The target is the transcriptional regulatory protein ZraR from Nitrososphaeria.

Target sequence: MGNNILIVDDDVGTALFFKICLEDVGHQVTIFNDPGSLLEEFEPGVYDLLITDIRMPRINGFELASRIRIMDSKIRICLATAFEEYYQSIIKSYSDLSFNCIIRKPINKDSFLEIVENRLKQPK

Starting minibinder sequence: MFLSKEEKREKLEAIFSNPEYQSGAVPAGEIVRRIFEELGIENPNLLTPTSFEYYLQLYKEDPAAGRRQIDEFVEKIAEDDARRAAQ

Modelled complex:
Amino acid sequence: MGNNILIVDDDVGTALFFKICLEDVGHQVTIFNDPGSLLEEFEPGVYDLLITDIRMPRINGFELASRIRIMDSKIRICLATAFEEYYQSIIKSYSDLSFNCIIRKPINKDSFLEIVENRLKQPK
Amino acid sequence: MFLSKEEKREKLEAIFSNPEYQSGAVPAGEIVRRIFEELGIENPNLLTPTSFEYYLQLYKEDPAAGRRQIDEFVEKIAEDDARRAAQ
């Protein structure tokens, strides 16, 4: 049985690429192009993984991940970024959130799926 | 006047199958601008040069998945058209 995966990315095209890749291997995917919309609708216990872009207007991916973790202590979280070097010190500041899944963009389908499947094999 | 979903799909198929675009001879930003002009897109978040390159890679390496991605993108454009028409 596939996993329920959330994608949050204000770049509609990137979110659709990730969705197609994940659906091809049997996952169910829900996209939010705005983190505020997810926060209004989020139901704890429904989703297995959040994949969120880091750099988004108004609510960045670190803030989103922090709010979601308060609501759901078990959901897995992957951060997607083109700017990991820019956020390296911020990532260290959030070490208590155990951000151990970083998706560096650009990324091809096979590499993306490898990262996500490896994270899904790890405990929540 | 908004294009039909089938007209949108046909225009996108022509762009993604274009050998000059597939080769990388034309910068992705220029192709995205052409897509916006031909399909009447105003929302810059619908497609970026980076996400265009994802679409193109998928279309080249797995055409069935690439066509599904085009179909879903057409739905997003149509949703945006409907939102603008309701303003």

All structures and binding outcomes described here are computed predictions, not laboratory measurements.

The first step makes L46I in the starting design, which serves as the reference until a variant improves on it. The binder's L46 lies in a loop, against target V12. The substitution is predicted to diminish binding sharply. No reliable bound arrangement emerges; since these residues are isomers, shape probably matters more than size.

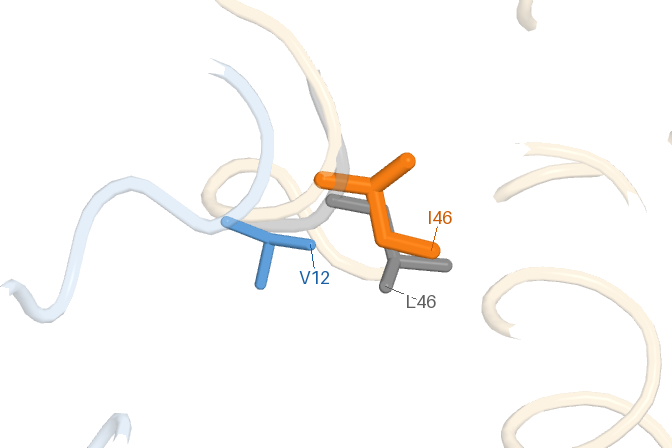
L46I beside target V12, with the old side chain gray, the new one orange and the target's residues blue. Throughout, dashed lines are the polar contacts of just the one model drawn; the text goes by what most predictions agree on, which may be fewer bonds.

In the same binder loop, T48K replaces a threonine that touches target D11 and hydrogen-bonds to it. Predicted binding stays about level, and the reference stands. Lysine keeps the contact without the bond, while binder S51 gains a hydrogen bond to target T14, which may compensate.

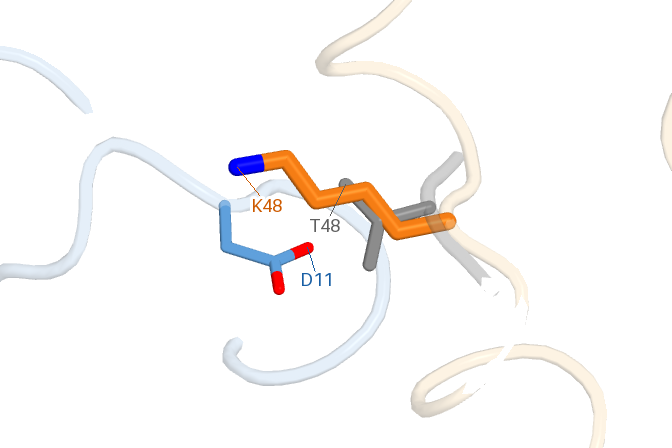
T48K next to target D11.

R68W, in binder helix 5, removes an arginine that forms a salt bridge with target D24. This is expected to hurt badly. The variant cannot be placed with confidence, plausibly because a bulky, neutral ring cannot supply the charge pairing.

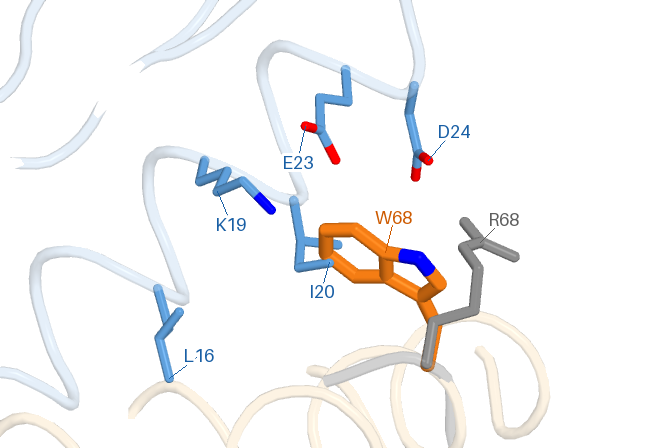
R68W laid onto the earlier design's pose, near target L16, K19, I20, E23 and D24.

E72A shortens a helix 5 glutamate that rests on target L16 and pairs with target K19, near the like charge of target E23. The change is predicted to boost binding and becomes the reference. Alanine only grazes target L16 and I20, and binder Y54 gains packing against target I107. Relief from repulsion or crowding may outweigh the lost salt bridge.

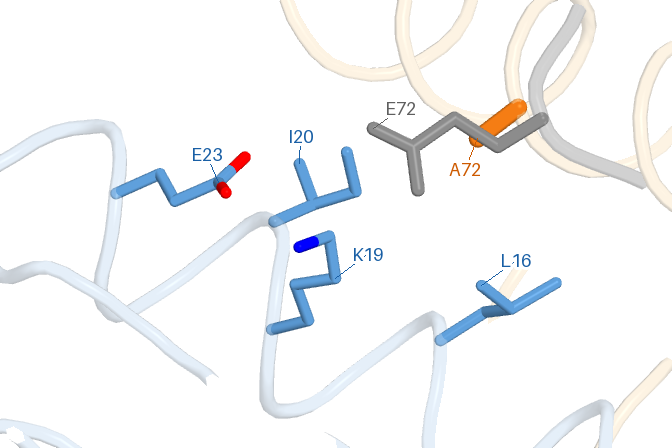
E72A among target L16, K19, I20 and E23.

With R68K, lysine replaces the binder arginine paired with target D24. Binding is predicted to diminish, so arginine stays. The salt bridge survives, leaving the loss unexplained by contacts alone; arginine's longer reach and broader charged group may suit the aspartate better.

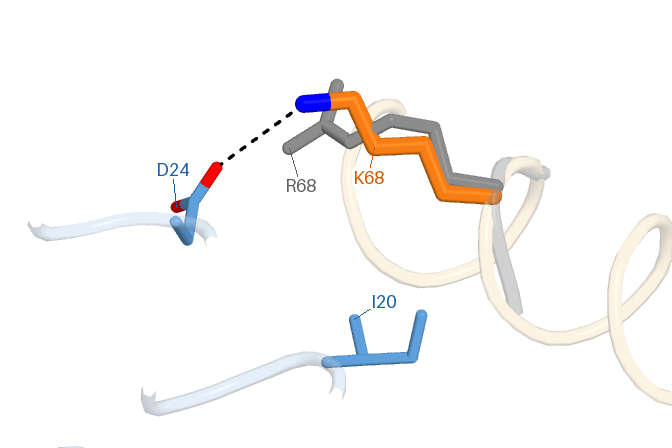
R68K with target I20 and D24.

Y55R alters binder helix 4, where the tyrosine lies against target G13 and F17 and hydrogen-bonds to the G13 backbone. The substitution is expected to hurt severely. No dependable complex is modelled, perhaps because this largely nonpolar patch offers a charge little in return for shedding water.

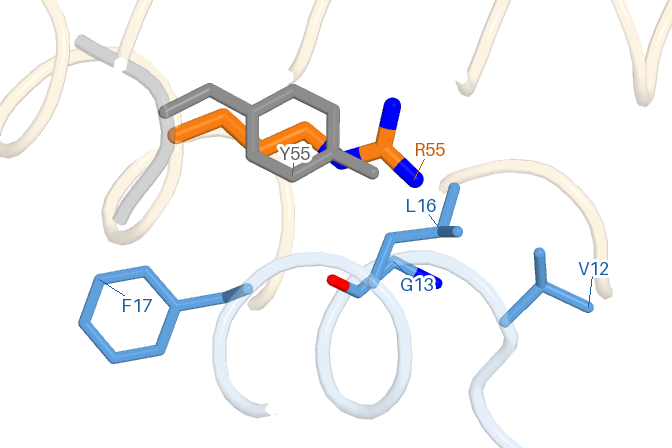
Y55R near target V12, G13, L16 and F17.

A72V enlarges the binder alanine that brushes target L16 and I20. Predicted binding diminishes steeply, and alanine is retained. The variant's placement is uncertain. Despite the hydrophobic neighbours, there may be no room for a branch so near the backbone, and valine also favors helices less than alanine does.

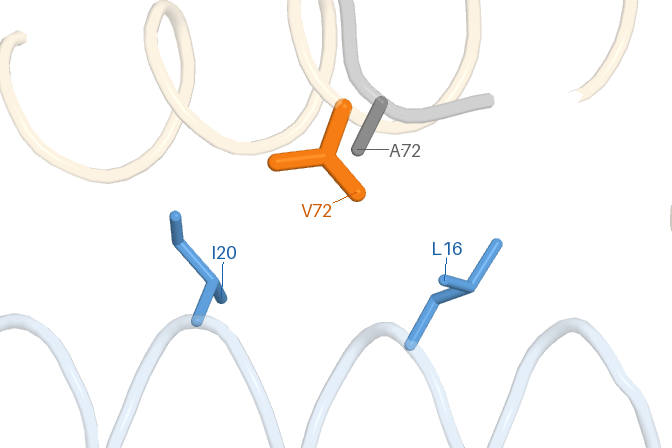
A72V facing target L16 and I20.

Y54R replaces the helix 4 tyrosine nestled among target T14, F17, P106 and I107. It is predicted to diminish binding greatly. No convincing docking results, and the likely difficulty is burying a charged group in a mostly hydrophobic site.

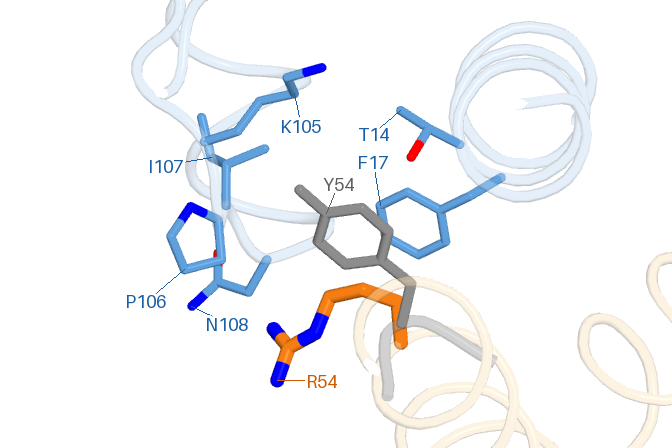
Y54R amid target T14, F17, K105, P106, I107 and N108.

Q57M changes a helix 4 glutamate that only skims target N108. The step is expected to hurt. Methionine packs against target F17 and N108, but binder Y55 loses its hydrogen bond to the target G13 backbone. The added contact may come at the cost of the helix's fit elsewhere.

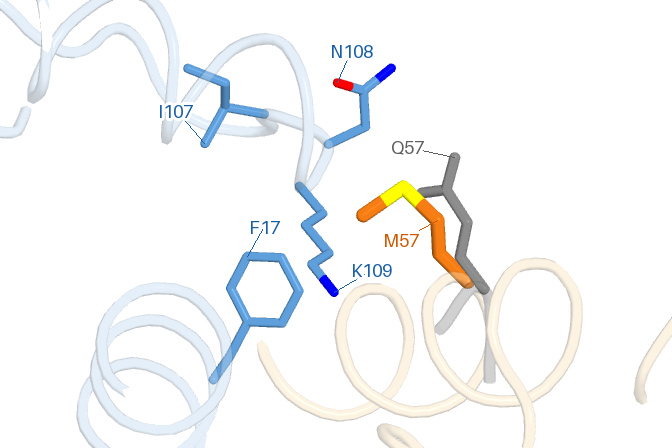
Q57M beside target F17, I107, N108 and K109.

S51Y puts an aromatic ring in place of a helix 4 serine that hydrogen-bonds to target D11 and sits against target G13. Binding is predicted to diminish drastically. The binder finds no trustworthy position, suggesting that its close approach to the glycine leaves little space for a ring.

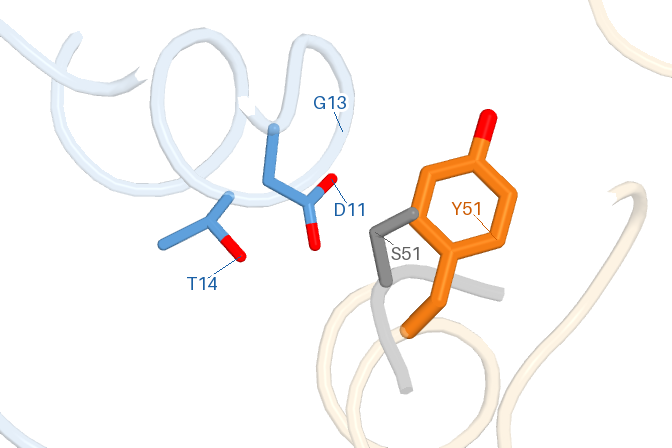
S51Y with target D11, G13 and T14.

Q57L revisits the binder glutamine at the edge of target N108. Leucine is expected to hurt considerably, and glutamine remains. With no reliable complex, contacts cannot give the reason, though this result and Q57M together suggest that the position prefers a polar side chain.

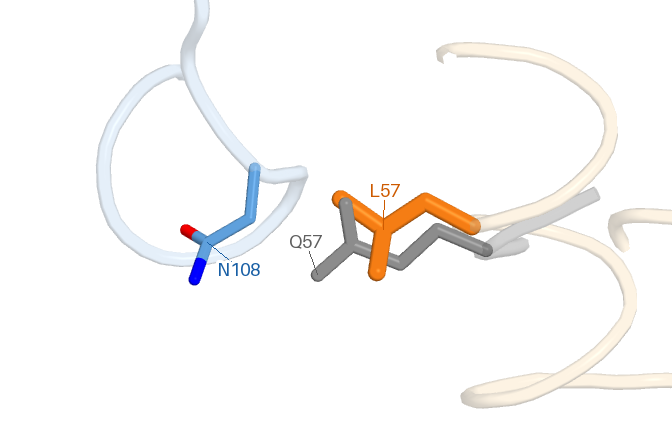
Q57L alongside target N108.

S51Q offers a longer polar residue in place of the binder serine that meets target D11 and G13. The prediction is for much diminished binding. The bound geometry is again unresolved. Both glutamine and tyrosine can form hydrogen bonds, so serine's advantage probably lies in its small size.

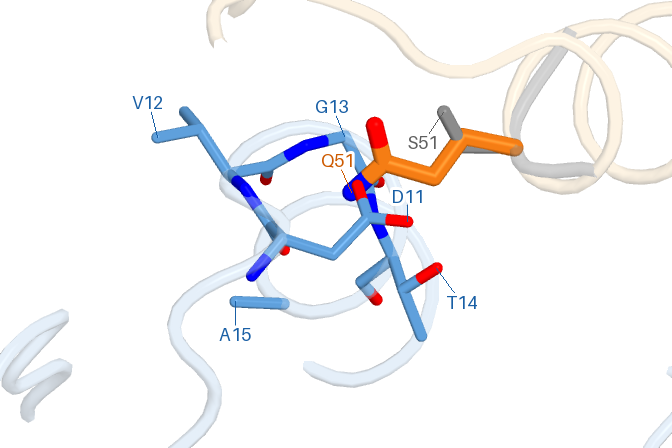
S51Q superimposed on the earlier design's pose, near target D11, V12, G13, T14 and A15.

Y55M exchanges the binder tyrosine that covers target G13 and F17 and bonds to the G13 backbone. This is expected to help, and it joins E72A in the reference. Methionine scarcely reaches G13, but binder L58 and A72 now pack against target I20 and L16, respectively, while binder Q69 leaves target F17. A slimmer side chain that, unlike arginine, is uncharged may let the surrounding surfaces settle together.

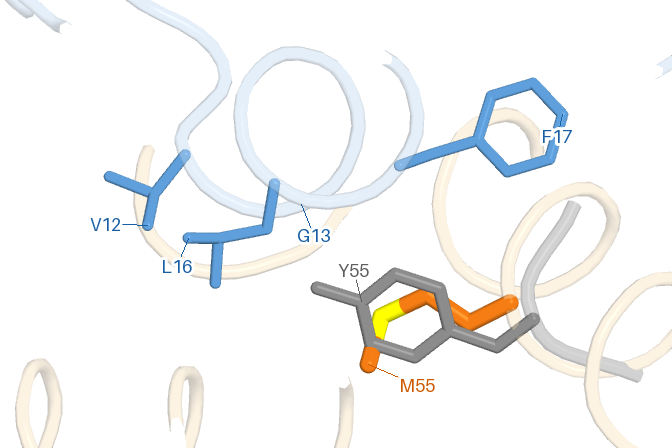
Y55M near target V12, G13, L16 and F17.

F36H lies in binder helix 3, where phenylalanine has no lasting contact with the target. It is predicted to diminish binding markedly. Histidine makes no steady contact either, but the backbone hydrogen bond between binder L46 and target G13, present in the reference, disappears. The phenylalanine may support the fold that positions this loop.

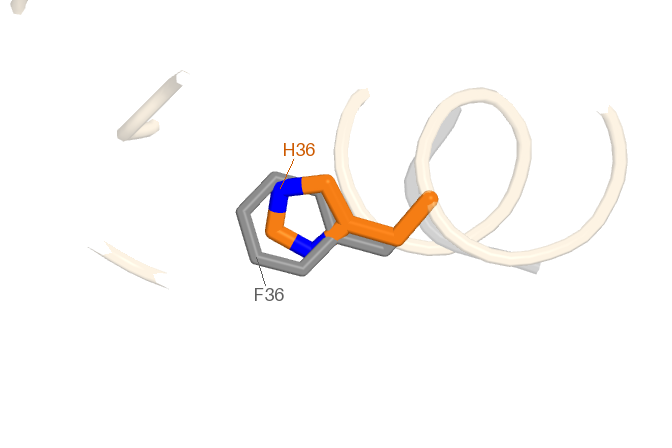
F36H, with no target residue near enough to draw.

N43D adds negative charge at a binder loop position that makes no consistent target contact. The change is expected to hurt. Aspartate also stays clear of the target, while binder L58 loses its packing against target I20. The contacts show no direct link between these events.

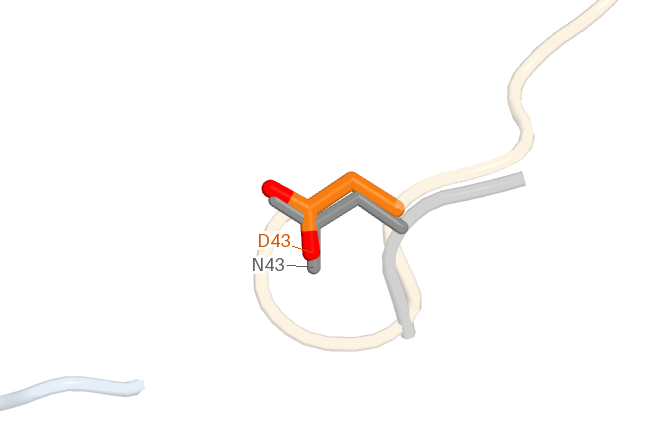
N43D, with no target residue within drawing range.

L46I is now tried in the current reference, where the binder leucine touches target V12 and shares a backbone hydrogen bond with target G13. Predicted binding again diminishes heavily. Isoleucine preserves the bond but loses the V12 packing, which suggests that leucine's branch, farther from the backbone, is better placed to reach the valine.

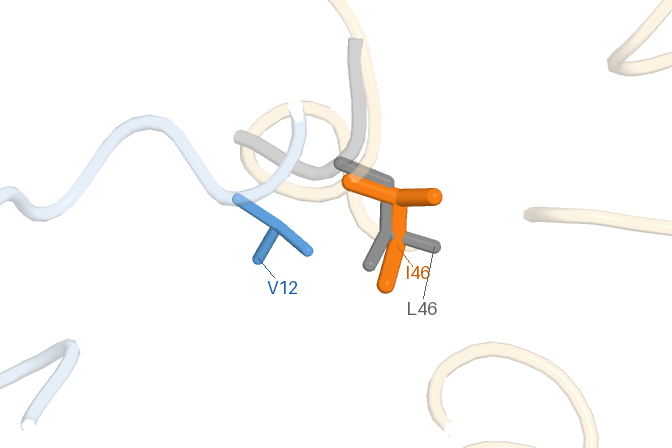
L46I and the neighbouring target V12.

Y54M replaces the binder tyrosine that contacts target T14, F17, P106 and I107 and, in this reference, hydrogen-bonds to the I107 backbone. The substitution is predicted to boost binding greatly and is carried into the reference. Methionine gives up the bond, keeps those packing partners and adds target K105. Binder T50 now meets target K105 and P106, and binder M55 closes on target G13, although binder L58 leaves target I20. A flexible, nonpolar chain probably moulds to this site better than a rigid ring or a charged arginine.

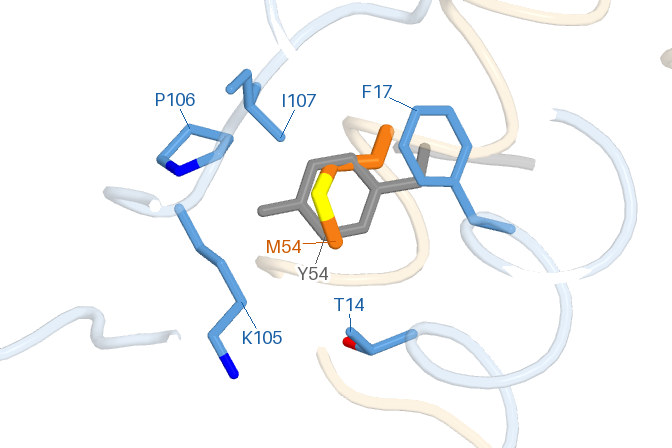
Y54M among target T14, F17, K105, P106 and I107.

E53L removes the charge of a helix 4 glutamate that lightly touches target P106. It is expected neither to help nor to hurt appreciably, and is not kept. Leucine makes no stable target contact, consistent with a peripheral position.

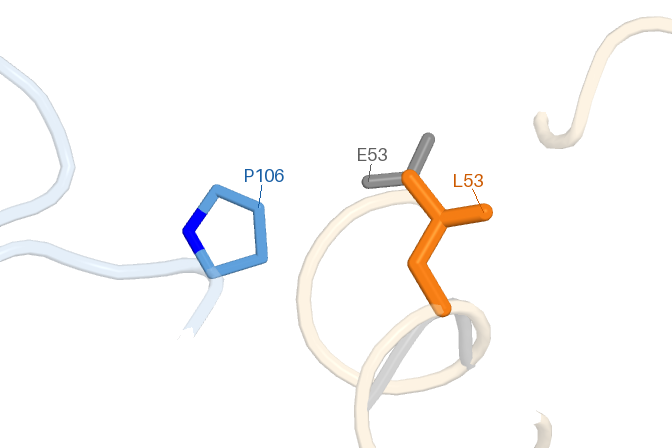
E53L close to target P106.

E61Y changes a helix 4 glutamate in glancing contact with target N108. Predicted binding is essentially unchanged, so the reference holds. The tyrosine finds no steady partner on the target and presumably faces solvent.

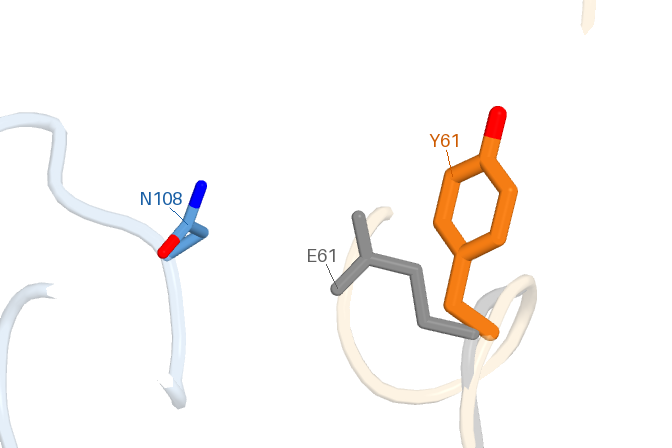
E61Y close to target N108.

The best design overall combines E72A, Y55M and Y54M. Together they are predicted to boost binding far above that of the start, and the interface is modelled with confidence.

Final sequence: MFLSKEEKREKLEAIFSNPEYQSGAVPAGEIVRRIFEELGIENPNLLTPTSFEMMLQLYKEDPAAGRRQIDAFVEKIAEDDARRAAQ

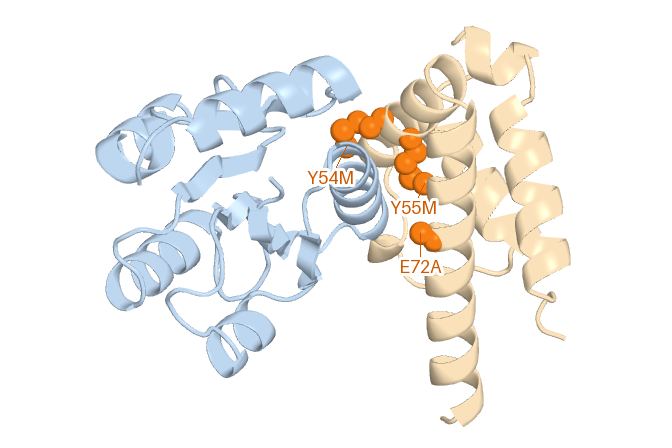
The whole final complex, with the target pale blue, the binder pale orange and the side chains changed by E72A, Y55M and Y54M as orange spheres.

The predictions favor a binder that fits closely around the target helix running from V12 to D24. On binder helix 4, methionine is preferred at position 54, between target T14, F17 and the K105 to I107 stretch, and at position 55, over target G13. Arginine is strongly disfavored at both. Binder T50 and L58 extend this packing, while position 51 appears to need a small serine that bonds to target D11. Position 57 does better with glutamine than with the hydrophobic residues tried, and positions 53 and 61 seem tolerant.

In the binder's loop, N45 and L46 make backbone hydrogen bonds to target V12 and G13, and position 46 favors leucine over isoleucine. On binder helix 5, the predictions favor arginine at 68 opposite target D24 and a compact alanine at 72 against target L16, with binder Q69, F73 and K76 covering target I20, L16 and V12, respectively. Binder F36 and N43 are best preserved even without steady target contacts. The main things to avoid appear to be charge on the nonpolar patch and added bulk where the helices approach closely.